Interviewer: How does a small protein cover exposed aromatic rings when they are ringed by charges of both signs? That is the problem at this site on a DinB family protein from an unclassified Microbacterium.

The target sequence is: MTDLIALLRRRHTIANSLYLDLLDALPPDRLRARLPGVRSSPVSNHFWCVVGARESYVRAARAGSWQGFDCSLADDEDADQVRAALEQSAAEVDAWLGELDPGDADSIEVALRLLEHETQHHGQLIRYLYAVPLPVPASWVQRYVLEPE

The starting minibinder is: MKSNEEQKKAKAEIAREARENAEELLEFIKENDLSAEEIEEFIDLLDRKSGAFMENYYFFGMDEDDFKDYDEFYELVDKAEDVLAEKAKQ

Predicted structure:
Amino acid sequence: MTDLIALLRRRHTIANSLYLDLLDALPPDRLRARLPGVRSSPVSNHFWCVVGARESYVRAARAGSWQGFDCSLADDEDADQVRAALEQSAAEVDAWLGELDPGDADSIEVALRLLEHETQHHGQLIRYLYAVPLPVPASWVQRYVLEPE
Amino acid sequence: MKSNEEQKKAKAEIAREARENAEELLEFIKENDLSAEEIEEFIDLLDRKSGAFMENYYFFGMDEDDFKDYDEFYELVDKAEDVLAEKAKQ
Repeated sequence: MTDLIALLRRRHTIANSLYLDLLDALPPDRLRARLPGVRSSPVSNHFWCVVGARESYVRAARAGSWQGFDCSLADDEDADQVRAALEQSAAEVDAWLGELDPGDADSIEVALRLLEHETQHHGQLIRYLYAVPLPVPASWVQRYVLEPE
Repeated sequence: MKSNEEQKKAKAEIAREARENAEELLEFIKENDLSAEEIEEFIDLLDRKSGAFMENYYFFGMDEDDFKDYDEFYELVDKAEDVLAEKAKQ
């Protein structure tokens, strides 16, 4: 039998490792990069949103109600701050997941929605990898079967 | 999680607060001369406010009662972006 909490923790850990790999591959000035020719957020905003969702979803689950979106990452154009925020927010998610009762359907639903949010941003960022272009980390090539130029 | 009705009330309150903040921001942008650097800072701020506002609906889901609040907020954001674009031409 697969342990549901262990599976969720593993999937969240994998999702975060991809963000850290991408951040490690980026020259710092690429945090401001946007998709050419279309209205888009900078890469930095994707990281900001990911960190904020982690913090906001866990806060909502613990409070039993949505408390609004808020993000502790002050400067999303500072790669060191982005890295620290990704690592800290991932640790908070993992600690929260480790507290969950597998029978708590509401909390499991929040954990699943947060994982969807993680991977939805991965999908958006793949467009940036091709279109800007950005350096494509090996882990992203493997995970998403990409053909980088 | 709290009842659906309590969450719906929370969502409406969040939308009202976001709209009020966007109105204040739009007014500030309209009333002040802005440097090129300040214009970029306000563009980034609007991107964050837009993202944060959308996340409320991503979490809850969106129903017909939400469309008015959604449209009113993004109308304010669009106006603020238009003013910033016009100032950038100076």

Designer: All the structures and binding outcomes here are computed predictions, not measurements. The binder's second helix lies across target W48, W66 and F69 and forms salt bridges with target R34 and D76. Its N-terminal loop meets target G64 and S65, and its third helix reaches target R39. Each step mutates the template, meaning the best design so far.

Interviewer: What happens with D44→N, D47→E and A52→V, all in helix 2?

Designer: The design ranks far worse, so the template stays. Both aspartates originally pair with target R34, and the alanine rests on target F69. The mutant cannot be placed reliably on the target, so no single mutation can be blamed.

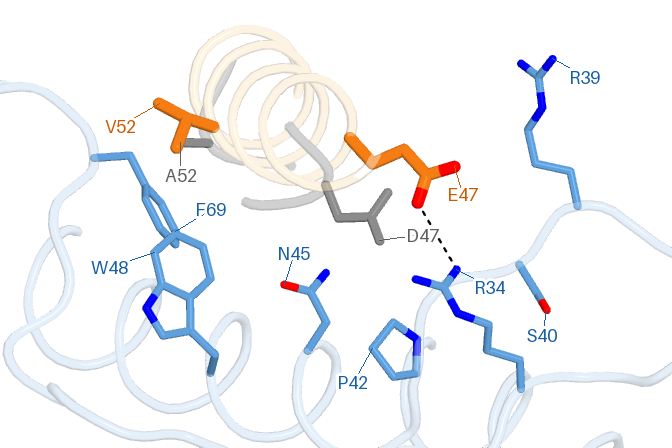
D47→E and A52→V near target R34, W48 and F69, with old side chains gray, new ones orange and target residues blue. These views use one predicted model apiece and draw its polar contacts as dashes; the text follows the consensus of the predictions, so the two can differ.

Interviewer: And D47→N alone?

Designer: It is predicted to be harmless, though it is not adopted. The neutral amide gives up the salt bridge and only grazes target R34, while binder Y58 gains a backbone hydrogen bond to target R113. The charge at 47 seems dispensable.

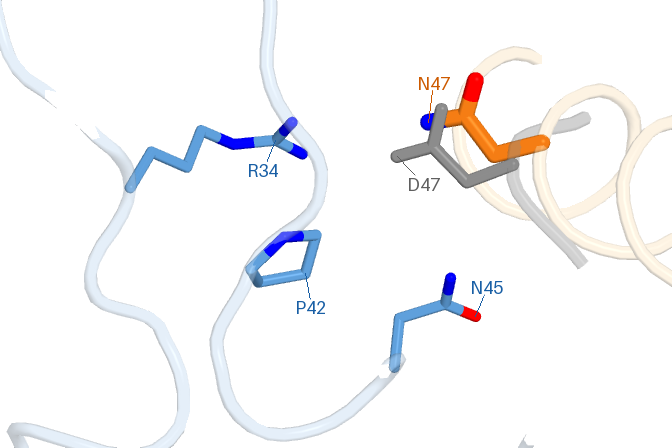
D47→N beside target R34, P42 and N45.

Interviewer: Further along that helix, what about N56→Q with Y58→E?

Designer: Computed binding stays about level, and the template is unchanged. Glutamine lies against target W66, where asparagine makes a hydrogen bond. Glutamate trades the tyrosine's packing on target H117 for a backbone hydrogen bond to target R113, and binder D44 loses its bridge to target R34. Gains and losses may cancel.

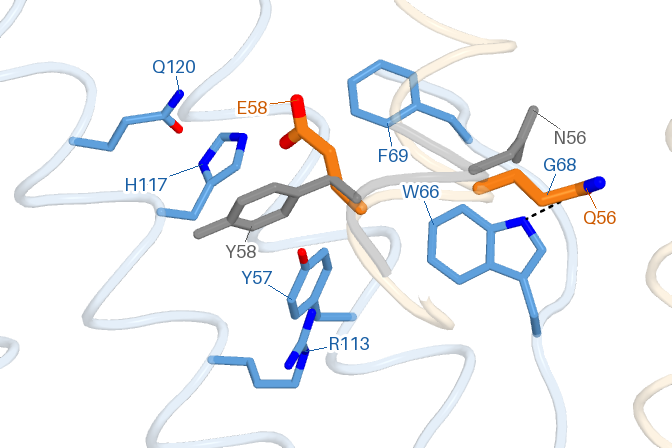
N56→Q and Y58→E with target W66, R113 and H117.

Interviewer: What does E81→M do in helix 3?

Designer: It ranks about the same and is left out. The salt bridge to target R39 disappears and methionine finds no lasting partner, which suggests that this bridge contributes little.

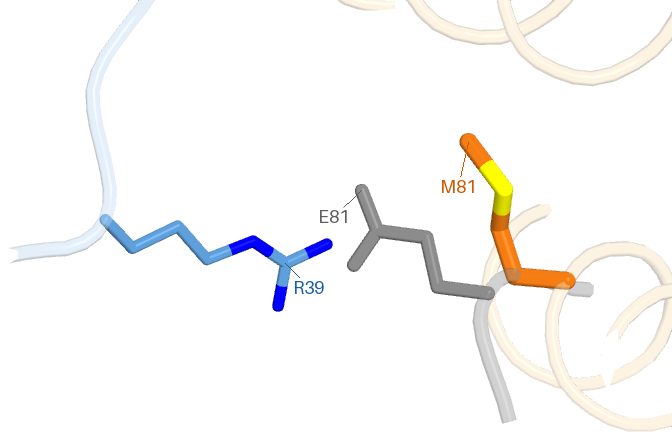
E81→M beside target R39.

Interviewer: How about D44→K together with Y58→Q?

Designer: This pair is expected to help, and both enter the template. Aspartate 44 bridges to target R34 but sits near the like charge of target E77. Lysine pairs with that glutamate instead, plausibly turning repulsion into attraction. Glutamine 58 replaces ring packing on target H117 with a hydrogen bond to target Q120. Either mutation could carry the gain.

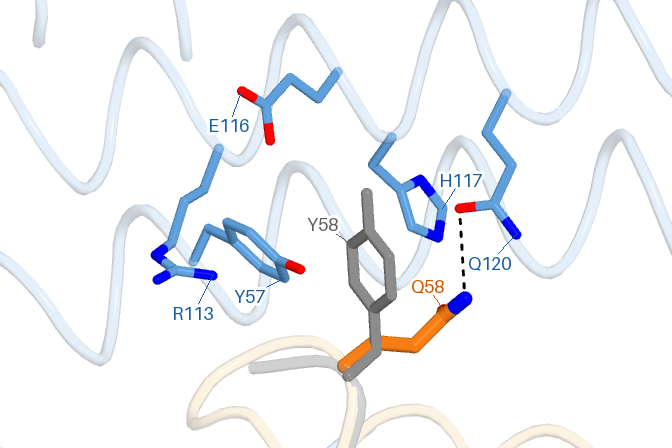
Y58→Q among target R113, H117 and Q120.

Interviewer: What comes of K2→M in the N-terminal loop and F60→L in helix 2?

Designer: Computed binding goes up sharply, making this the template. Methionine lacks the lysine's backbone hydrogen bond with target G64, but keeps touching target S65 and also reaches W66. Leucine lies against that same tryptophan, as phenylalanine does. Binder N56 gains a hydrogen bond to the backbone of target F69, while binder M1 lets go of target D106. A better nonpolar enclosure of the tryptophan is a plausible reason, though neither mutation is isolated.

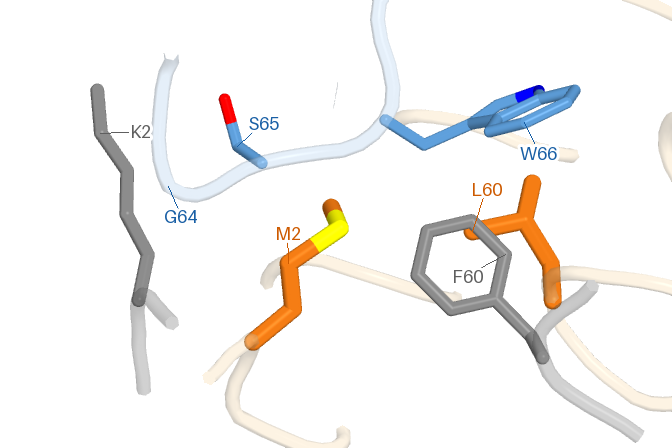
K2→M and F60→L around target G64, S65 and W66.

Interviewer: Suppose the step is A52→V with E55→D, both in helix 2.

Designer: That is expected to be a weaker binder, so neither is kept. Valine touches target W48 and F69 just as alanine does, and the shorter acid still hydrogen-bonds to target H117 but stops packing against it. Binder R48 and N56 lose their hydrogen bonds to the target backbone, hinting that the helix sits differently, despite some new contacts elsewhere.

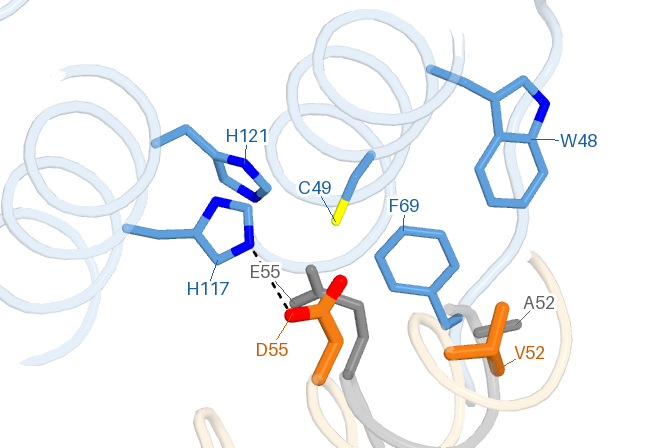
A52→V and E55→D with target W48, F69 and H117.

Interviewer: And R48→S, Q58→K and F59→A along the same helix?

Designer: They are predicted to be very harmful and are dropped. In the template, R48 lies on target W48 and bridges to D76, Q58 bonds to target Q120, and F59 nestles among target Y57, A60 and W66. The mutant has no dependable bound arrangement, perhaps because several anchors vanish together.

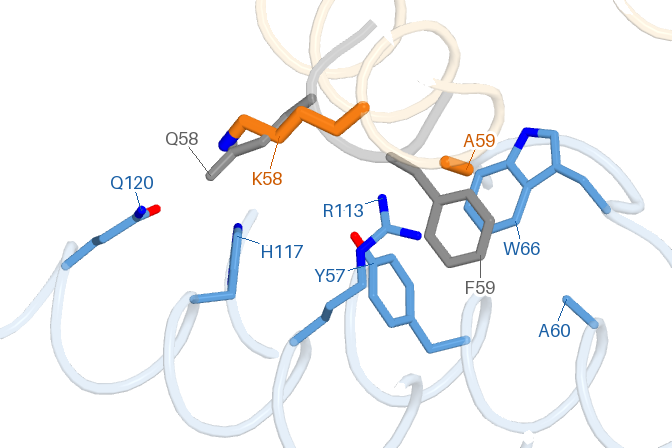
Q58→K and F59→A near target Y57, W66 and Q120.

Interviewer: What if A52→V comes with N56→D instead?

Designer: It ranks worse, and the template stands. Aspartate preserves the hydrogen bonds to target W66 and the F69 backbone but no longer packs on the tryptophan, nor does binder M2. Valine keeps target F69 and loses W48. Charge beside an aromatic patch may be costly, or the branched valine may fit poorly.

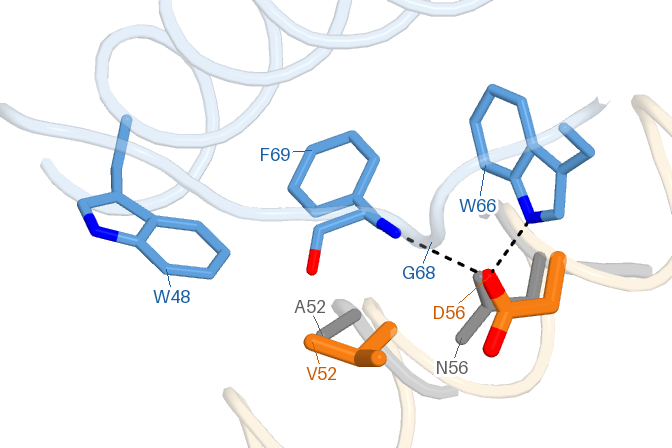
A52→V and N56→D with target W48, W66 and F69.

Interviewer: Back in helix 3, how does E81→H fare?

Designer: Computed binding hardly moves, so glutamate stays. Histidine still leans on target R39 without the salt bridge. As with methionine, the charge here appears optional.

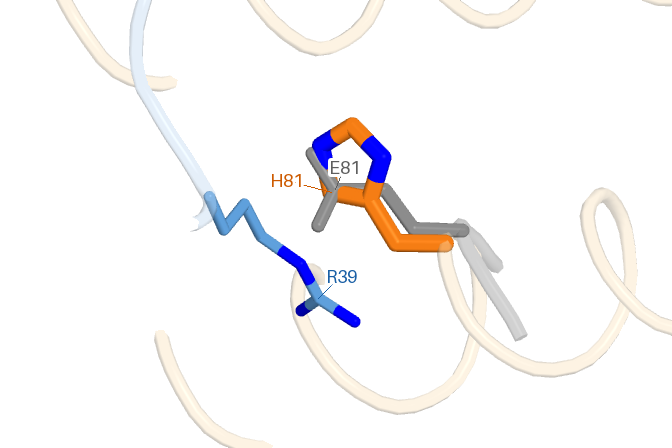
E81→H next to target R39.

Interviewer: What about M1→N at the tip of the loop, plus D47→Q?

Designer: The combination is expected to hurt and is set aside. Asparagine exchanges the methionine's packing on target G64 and S65 for hydrogen bonds with target G64 and D106. Glutamine touches target P42 instead of bridging to R34. The new polar contacts may not repay the cost of shedding water, but the two effects cannot be separated.

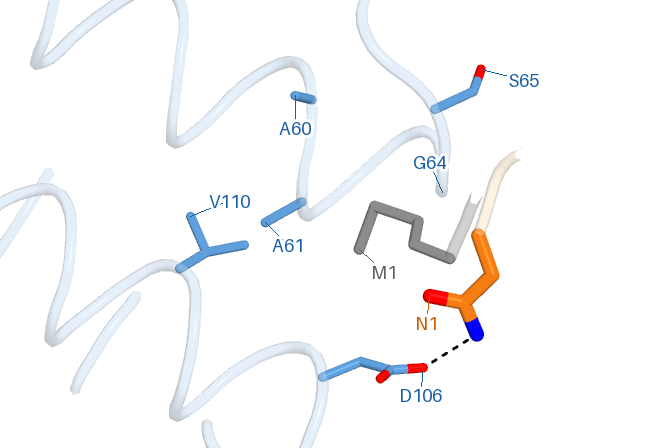
M1→N near target G64, S65 and D106.

Interviewer: And E55→V by itself?

Designer: It is predicted to be helpful and joins the template. Glutamate touches target F69 and hydrogen-bonds to target H117, whereas valine leaves the histidine and contacts both target W66 and F69. A compact nonpolar group probably suits those rings better than a carboxylate, even though binder N56 loses its bond to the target backbone.

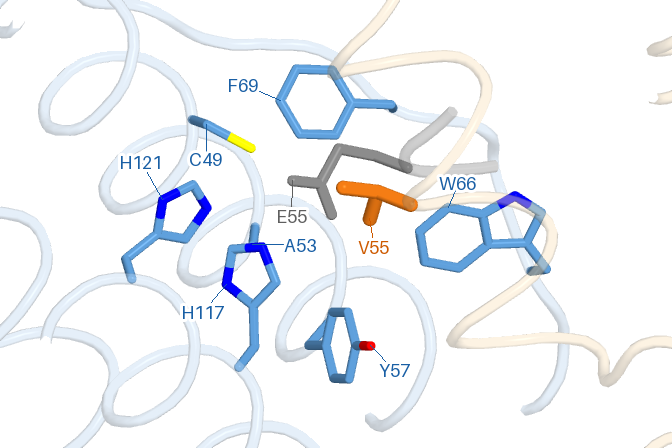
E55→V among target W66, F69 and H117.

Interviewer: What follows from R48→I and A52→F?

Designer: Computed binding goes down steeply, and both are discarded. No trustworthy placement emerges. Isoleucine cannot reproduce the arginine's bonds to target D76 and the A74 backbone, and phenylalanine may be too large where alanine meets target F69.

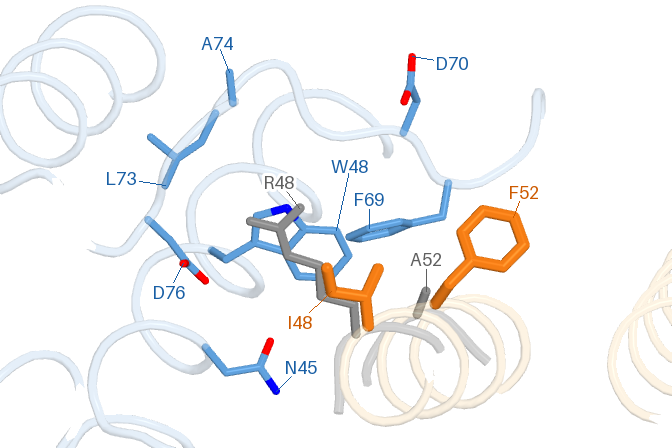
R48→I and A52→F with target W48, F69 and D76.

Interviewer: How about E40→D in helix 2, with Y70→G and A85→E in helix 3?

Designer: That ranks far worse, leaving the template as it is. Position 40 loses a glancing contact with target R32, position 70 has no stable partner either way, and glutamate 85 turns a faint contact with target R39 into a salt bridge. Meanwhile binder M2 leaves target S65 and W66. The mutated residues' contacts explain little, though glycine may destabilize its helix.

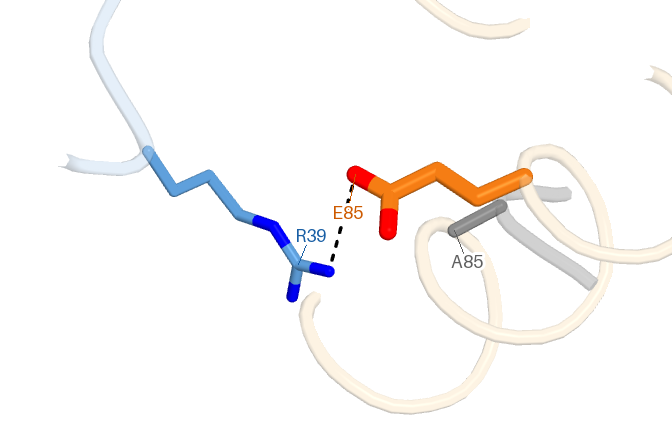
A85→E beside target R39.

Interviewer: Take I14→W in helix 1, with I43→W and F59→V in helix 2.

Designer: This is expected to be a much weaker binder and is not retained. The isoleucines only brush the target; tryptophan 14 finds no steady contact, and tryptophan 43 meets target R39. Valine 59 keeps target Y57 and W66 but loses A60 and V110, and the binder's loop sheds contacts too. An underfilled pocket is one possible cause.

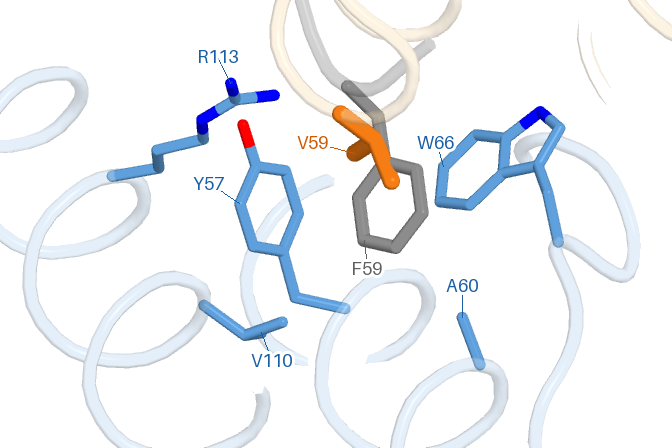
F59→V among target Y57, A60, W66 and V110.

Interviewer: What do M1→Y, D47→S and A52→Y do?

Designer: They are expected to hurt badly, so none carries forward. Tyrosine 1 packs on target G64, D106 and V110 but lacks the methionine's backbone bond to that aspartate. Serine 47 abandons target R34, S41 and P42, touching only N45. Tyrosine 52 still meets target F69, yet binder R48 and Q58 lose their hydrogen bonds to target A74 and Q120. Added bulk may be displacing the helix.

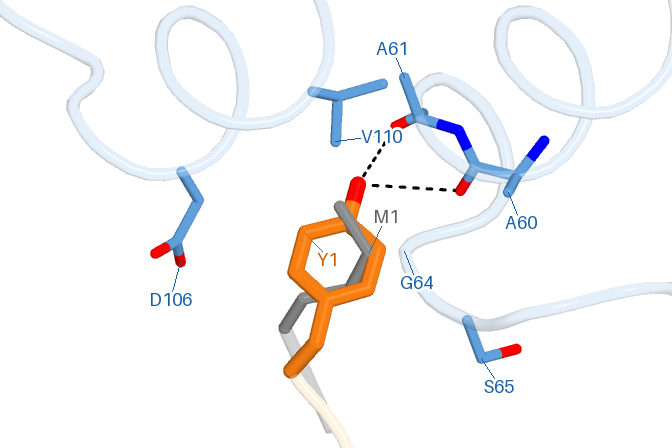
M1→Y near target G64, D106 and V110.

Interviewer: And R16→K in helix 1, with D47→N and G51→S in helix 2?

Designer: The design ranks better and becomes the template. Position 16 has no steady target contact before or after. Asparagine 47 stays against target S41 and P42 and holds R34 by a hydrogen bond in place of the salt bridge. Where glycine scarcely reaches target C49, serine packs against it and hydrogen-bonds to target N45. Since D47→N alone is neutral on the starting design, serine is the likeliest contributor, but that remains an inference.

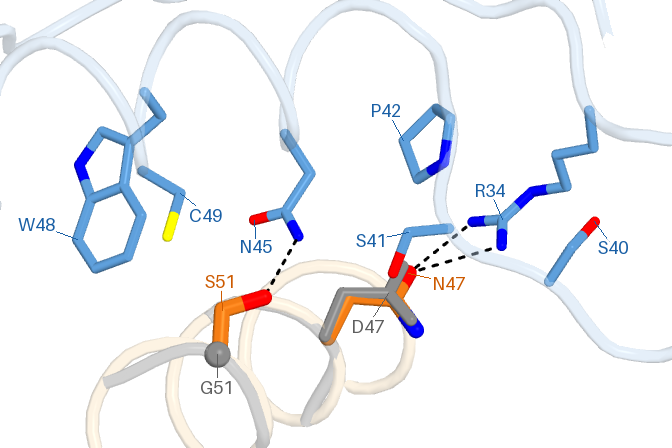
D47→N and G51→S with target R34, N45 and C49.

Interviewer: Which design comes out best overall?

Designer: This last template, which ranks far better than the start. It carries K2→M, R16→K, D44→K, D47→N, G51→S, E55→V, Y58→Q and F60→L.

Its sequence is: MMSNEEQKKAKAEIAKEARENAEELLEFIKENDLSAEEIEEFIKLLNRKSSAFMVNYQFLGMDEDDFKDYDEFYELVDKAEDVLAEKAKQ

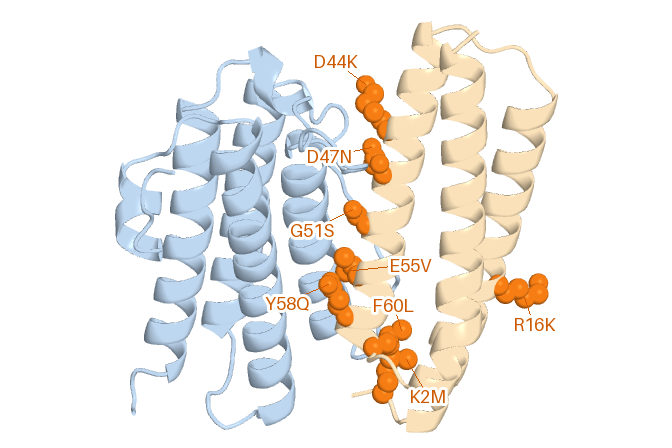
The whole final complex, with the target pale blue, the binder pale orange and side chains that differ from the start as orange spheres.

Interviewer: So what does this target want from a binder?

Designer: The predictions favor nonpolar cover for target W66 and F69, supplied by binder M2, A52, V55, F59 and L60. Valine over glutamate at 55 is the clearest preference, because that mutation stands alone. A large ring seems to suit 59 and a small side chain 52: every design that enlarges 52 ranks lower, though always with other mutations present.

Around that patch, they favor matched polar partners. Binder K44 and R48 offer positive charge to target E77 and D76, while neutral N47, S51, N56 and Q58 hydrogen-bond to target R34, N45, W66 and Q120, respectively. The salt bridge from binder 81 appears expendable. Judging from the combined steps, avoid stripping the arginine from 48, shrinking 59, crowding 52, placing an acid at 56 or putting glycine into helix 3.